The target, a HicB family antitoxin from a type II toxin-antitoxin system of Ligilactobacillus sp. DJ3G5/DJ4M19, has the sequence: MKYTYYAVFHPNADGQVEVTFPELGVATYGENMTDAQREAHDALAGYLLVQEDTHSPIPEPTPREQITADSGDQVIAVTVDTENER

The starting design, a 92-residue minibinder, is: SSEEAEELAEEVVELAQKSPSKASMLKRQIALMAKVMDEEDEALAERIAEALEAGEPSAEAIEEFLAGFAESDDPQLQFSFVRFKKIIERQQ

Folding the sequences together gives this model.
Amino acid sequence: MKYTYYAVFHPNADGQVEVTFPELGVATYGENMTDAQREAHDALAGYLLVQEDTHSPIPEPTPREQITADSGDQVIAVTVDTENER
Amino acid sequence: SSEEAEELAEEVVELAQKSPSKASMLKRQIALMAKVMDEEDEALAERIAEALEAGEPSAEAIEEFLAGFAESDDPQLQFSFVRFKKIIERQQ
């Protein structure tokens, strides 16, 4: 099944990029934007597989216009198809 | 397991002491994890955040917080714990 959630990408002073999914309580990080996007995909995929496998509720995506981000942050949509992750 | 929470708490303390940037990252990660737990754990997370901001992280407080995840039968809490472990391990 295909899911799309917005992730907030926050660069830190060490040059790493911290990643959060506001409504899911899911976080990760990457060494740069490319790594962070890969890690965001992997983190979201893992969350969704656990929720599907356990028949647990999956929160509705927060609309982009309702997502708050700090100056310097990027808000990027992350799409996972759980059929491709199995 | 509570043993995993204890070991991870020590690693978190060591990481937080490396730089203000690491302490800030840990503060945000812990705050996000607290959102999937109850109000009592949110209060504990706030105490941990204050200690991290003060430069005096508490291994005992962090262990207590992480144990709530590591010992839970809730798949969402177990997933959060596993993800947090991965984040800490990658900082090595």

The site spans the target's strands (Glu18, Thr20, Ala27 to Tyr29), nearby loops (Asp14, Gly25, Val26) and a helical surface from Glu39 to Thr54. The binder's helix 2 meets the strands and the Asp14 loop, while its helix 5 runs from Tyr29 to Thr54. All structures and binding outcomes here are predicted, not measured.

## Ile87→Arg

Ile87, in the binder's helix 5, rests against the target's Thr28 and Tyr29. Relative to the starting design, Ile87→Arg makes a poorer predicted binder. The mutant cannot be placed reliably on the target, possibly because a long, charged side chain suits this patch less than a compact hydrocarbon. The mutation is dropped.

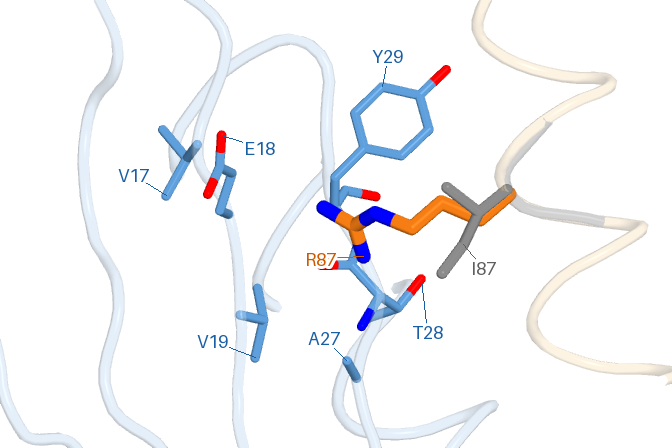
Ile87→Arg overlaid on the earlier pose near target Ala27, Thr28 and Tyr29, with the old side chain gray, the new one orange and target residues blue. These views use one predicted model apiece and draw its polar contacts as dashes; the text counts only contacts that most of the models share.

## Ser19→Met

Ser19, in a binder loop, only grazes the target's Asp14. By the model's reckoning, the Met mutant binds about as well as the starting design. Methionine is just as peripheral, which probably explains the indifference. Serine stays.

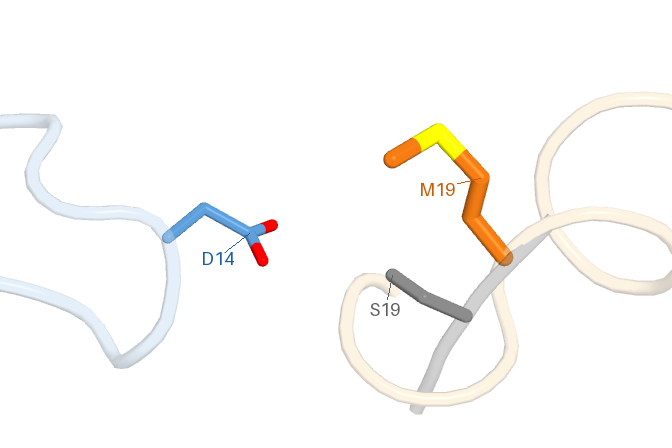
Ser19→Met beside target Asp14.

## Ser21→Thr

Ser21, in the binder's helix 2, hydrogen-bonds to the target's Asp14. Tighter binding is computed for Ser21→Thr. Threonine gives up that bond but nestles against both Asn12 and Asp14, so its extra methyl may improve the fit. This mutant becomes the working design.

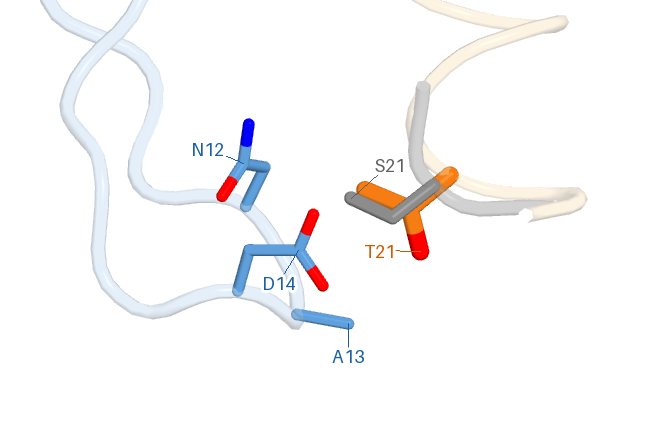
Ser21→Thr with target Asn12, Ala13 and Asp14.

## Leu32→Lys

The binder's Leu32, in helix 2, lies against the target's Thr20 and Ala27. Relative to the working design, Leu32→Lys makes a far poorer predicted binder. No dependable pose emerges, and burying a charge against these uncharged strand residues is plausibly the cost. Leucine stays.

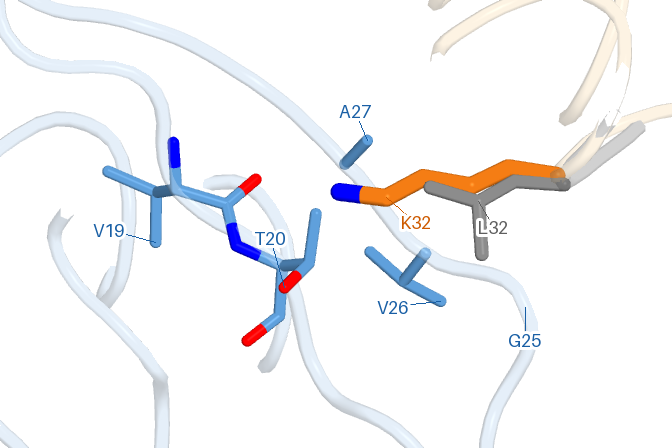
Leu32→Lys overlaid on the earlier pose near target Thr20, Gly25, Val26 and Ala27.

## Met25→Asn

Met25, in the binder's helix 2, leans on the target's Glu18. The model rates the Asn mutant weaker than the working design. Asparagine still reaches Glu18, but the binder's Lys22 loses its bonds to target Asp14 and Gln16, and its Gln91 also releases Gln16. The longer methionine may steady this region, and it is retained.

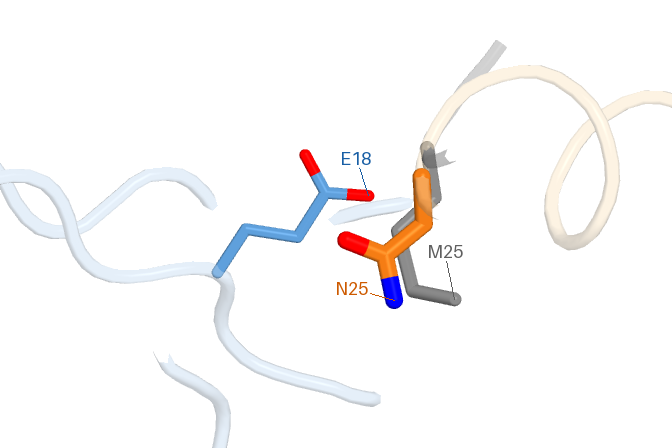
Met25→Asn against target Glu18.

## Arg83→Gly

The binder's Arg83, in helix 5, hydrogen-bonds to the target's Thr28, forms salt bridges with Glu39 and Asp42, and touches Ala43. Weaker binding is computed for Arg83→Gly. Glycine makes no lasting contact, and neighbouring interactions shift, some gained and some lost. Removing the side chain probably leaves a gap and may loosen the helix. The mutation is discarded.

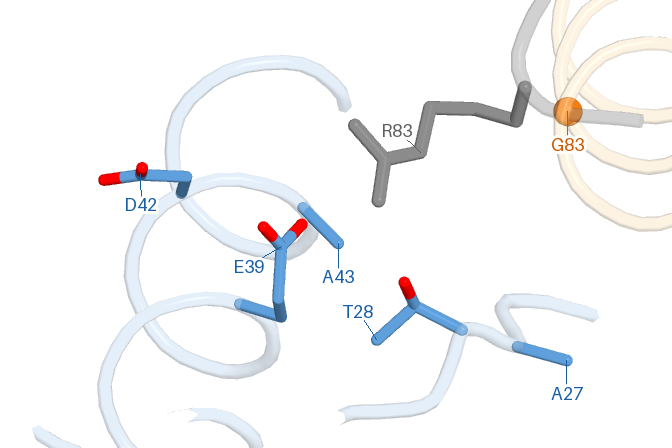
Arg83→Gly with target Thr28, Glu39, Asp42 and Ala43.

## Arg83→Asn

The same binder arginine, with its links to the target's Thr28, Glu39, Asp42 and Ala43, is now replaced by a short amide. Relative to the working design, Arg83→Asn makes a far better predicted binder. Asparagine hydrogen-bonds to the backbone of target Ala27, and the binder's Leu32 gains contact with target Val26. Since glycine fared worse, shrinking alone is an unlikely explanation: a short-range bond to the strand seems worth more than the lost salt bridges. Asn83 is carried forward.

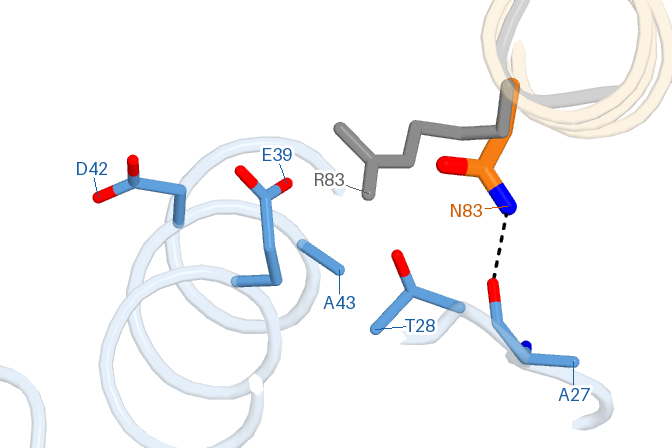
Arg83→Asn with target Ala27, Thr28, Glu39 and Asp42.

## Leu32→Val

The binder's Leu32 now covers the target's Thr20, Gly25, Val26 and Ala27. By the model's reckoning, the Val mutant is stronger than the working design. Valine keeps all but Ala27, which the binder's Gln29 takes over, while binder Arg28 and Val36 reach target His10 and Gly25, respectively. A smaller side chain that, unlike lysine, remains nonpolar may let helix 2 settle closer. Val32 is adopted.

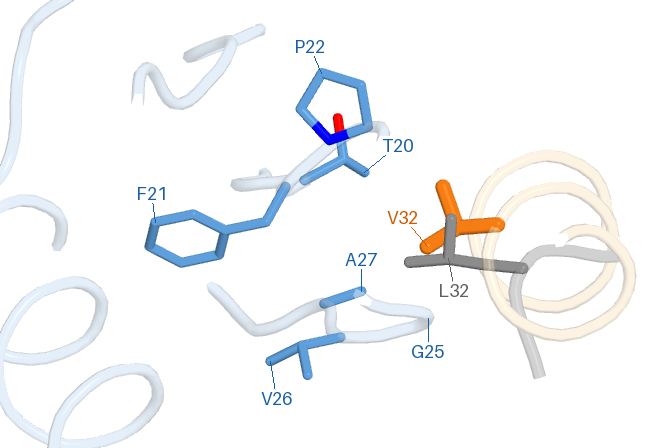
Leu32→Val with target Thr20, Gly25, Val26 and Ala27.

## Val36→Ile

Val36, a turn further along the binder's helix 2, sits against the target's Gly25. The computation gives tighter binding for Val36→Ile. Isoleucine touches the same residue, so the contacts offer no clear explanation, though an extra carbon may better fill the space over the glycine. Ile36 joins the working design.

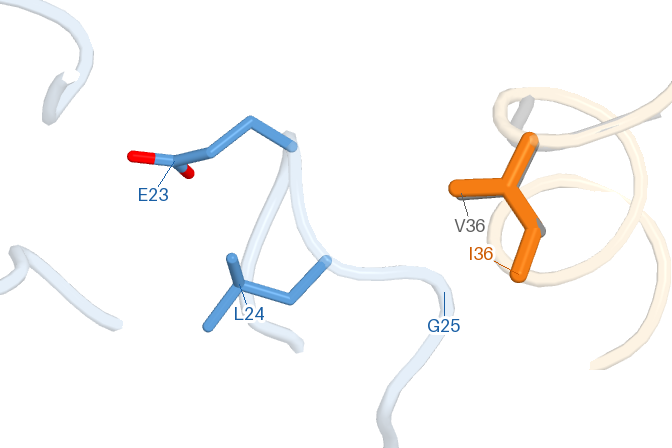
Val36→Ile near target Glu23, Leu24 and Gly25.

## Phe79→Tyr

The ring of Phe79, in the binder's helix 5, lies against the target's Val26, Gly46 and Tyr47. Phe79→Tyr yields a predicted binder roughly equivalent to the working design. Tyrosine preserves these contacts and hydrogen-bonds to the backbone of target Ala43, a gain perhaps offset by the cost of stripping water from its hydroxyl. Phenylalanine stays.

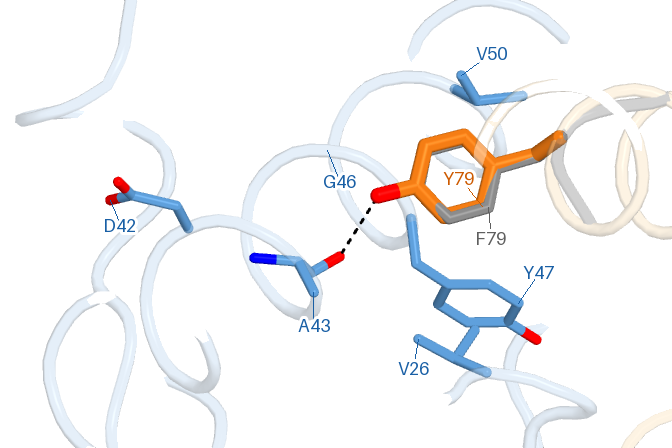
Phe79→Tyr with target Val26, Ala43, Gly46 and Tyr47.

## Arg28→Tyr

Arg28, in the binder's helix 2, lies along the target's His10 and forms a salt bridge with Glu18. The model judges the Tyr mutant far weaker than the working design. Tyrosine merely brushes target Glu18 and Asp70, and the missing charge pair is a likely cause. The mutation is dropped.

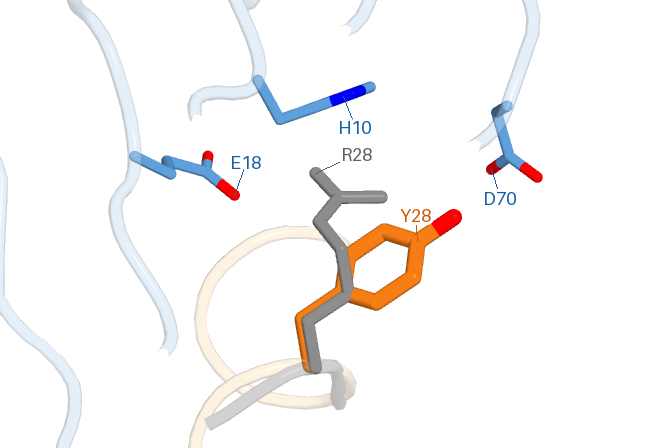
Arg28→Tyr with target His10, Glu18 and Asp70.

## Ile36→Arg

The binder's Ile36 rests on the target's loop at Gly25. Weaker binding is computed for Ile36→Arg. Arginine keeps that contact and hydrogen-bonds to the backbone of target Leu24, but the binder's Arg28 leaves target His10 and other contacts rearrange. The long, charged chain may disturb the seating of helix 2. Isoleucine is retained.

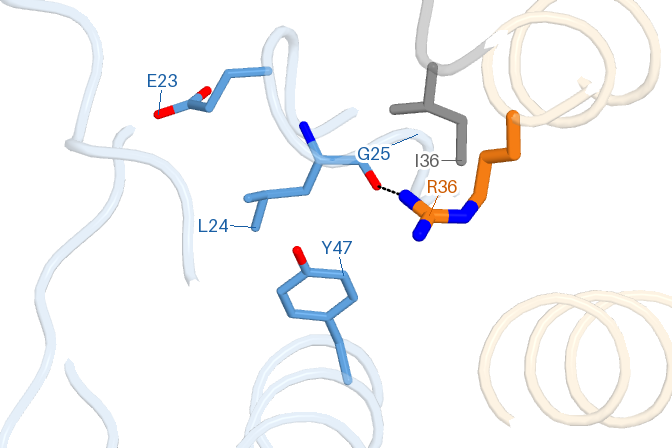
Ile36→Arg with target Leu24, Gly25 and Tyr47.

## Phe79→Trp

The binder's Phe79 still occupies the patch formed by the target's Val26, Gly46 and Tyr47. Relative to the working design, Phe79→Trp makes a poorer predicted binder. Tryptophan additionally touches target Ala43 and Val50, so lost contact does not explain the result. Its double ring may be too bulky for a site that accepts phenylalanine or tyrosine. It is not kept.

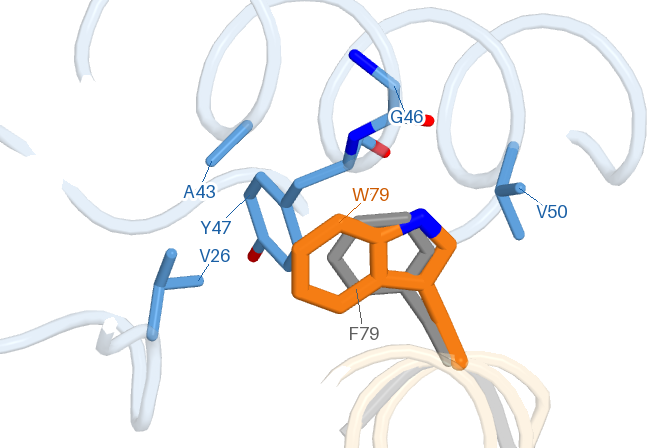
Phe79→Trp with target Val26, Ala43, Gly46, Tyr47 and Val50.

## Arg90→Lys

Arg90, near the end of the binder's helix 5, lies against the target's Tyr29 and pairs with Glu39. By the model's reckoning, the Lys mutant is about as good a binder as the working design. Lysine reproduces both interactions, suggesting that either long, positive side chain serves. Arginine stays.

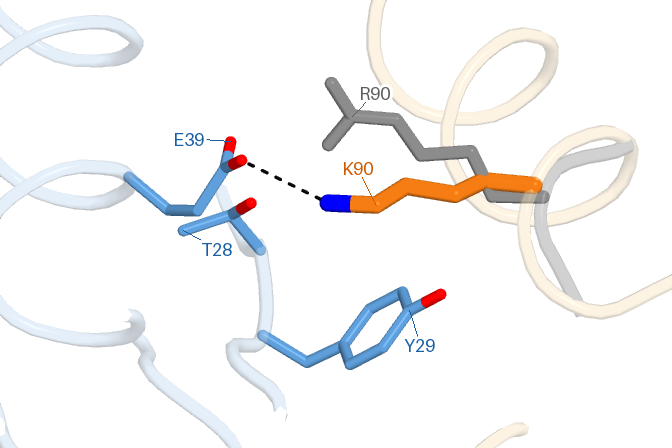
Arg90→Lys with target Tyr29 and Glu39.

## Arg28→Glu

This mutation reverses the charge of the binder's Arg28, partner of the target's His10 and Glu18. Much weaker binding is computed for Arg28→Glu. Glutamate holds no persistent contact with the target, and repulsion from Glu18 probably compounds the loss of the salt bridge. It is discarded.

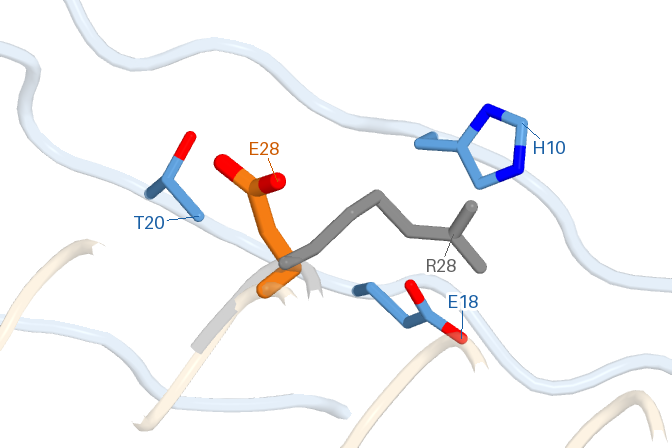
Arg28→Glu with target His10, Glu18 and Thr20.

## Arg28→Trp

Here a large aromatic replaces the binder's Arg28 beside the target's His10 and Glu18. Relative to the working design, Arg28→Trp makes a far poorer predicted binder. Tryptophan settles on target Thr20, while the binder's Gln29, Val32 and Ile36 each lose a contact. Besides lacking the charge, it seems to displace helix 2. The working design is unchanged.

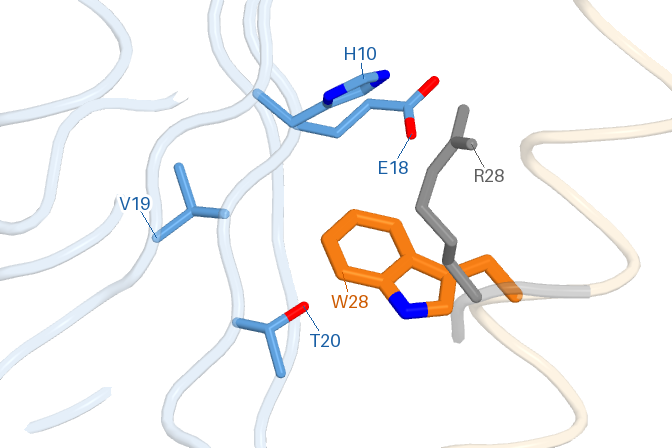
Arg28→Trp with target His10, Glu18 and Thr20.

## Arg28→Met

Methionine puts a flexible, neutral chain where the binder's Arg28 meets the target's His10 and Glu18. The model rates this mutant far weaker than the working design. It keeps the His10 contact and adds Thr20, but cannot pair with Glu18. That salt bridge is missing in every replacement tried here, making its loss the likeliest common cause. Arginine stays.

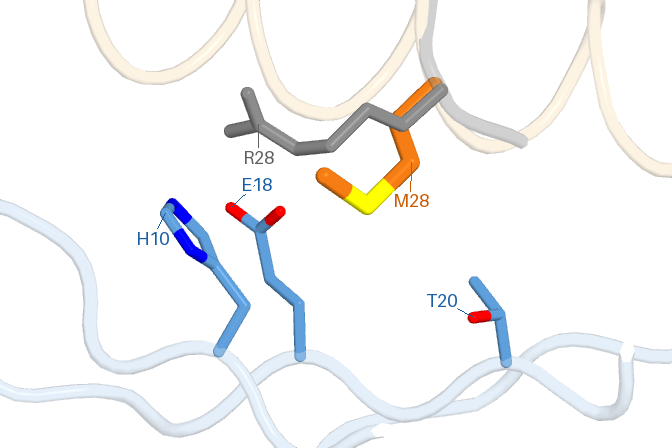
Arg28→Met with target His10, Glu18 and Thr20.

## What the target favors

The best design carries Ser21→Thr + Leu32→Val + Val36→Ile + Arg83→Asn. Its interface is modelled with confidence, and it is predicted to bind far better than the starting design.

Its sequence is: SSEEAEELAEEVVELAQKSPTKASMLKRQIAVMAKIMDEEDEALAERIAEALEAGEPSAEAIEEFLAGFAESDDPQLQFSFVNFKKIIERQQ

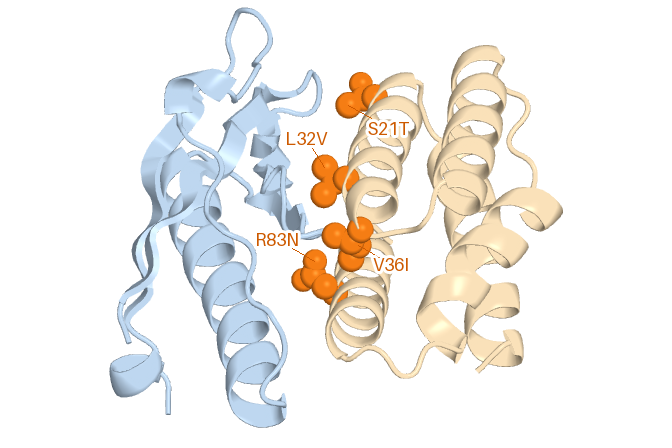
The final complex, with the target pale blue, the binder pale orange and side chains that differ from the start as orange spheres.

On the binder's helix 2, the predictions favor arginine at position 28, paired with the target's Glu18; the aromatic, neutral and acidic alternatives tried all cost heavily. They favor compact nonpolar side chains over the target's Thr20, Gly25 and Val26, with valine at 32 and isoleucine at 36. Threonine at 21 suits the target's Asp14 loop, and methionine is preferred to asparagine at 25.

On helix 5, they favor a short amide at 83 bonded to the backbone of target Ala27, a single aromatic ring at 79 against target Gly46 and Tyr47, and isoleucine at 87 over target Thr28 and Tyr29. Either arginine or lysine serves at 90, opposite target Glu39.

Although the site is rich in acidic residues, positive charge is not favored everywhere. The predictions argue against it at binder positions 32, 36 and 87, as they do against glycine at 83 and tryptophan at 79, even though tryptophan touches more of the target.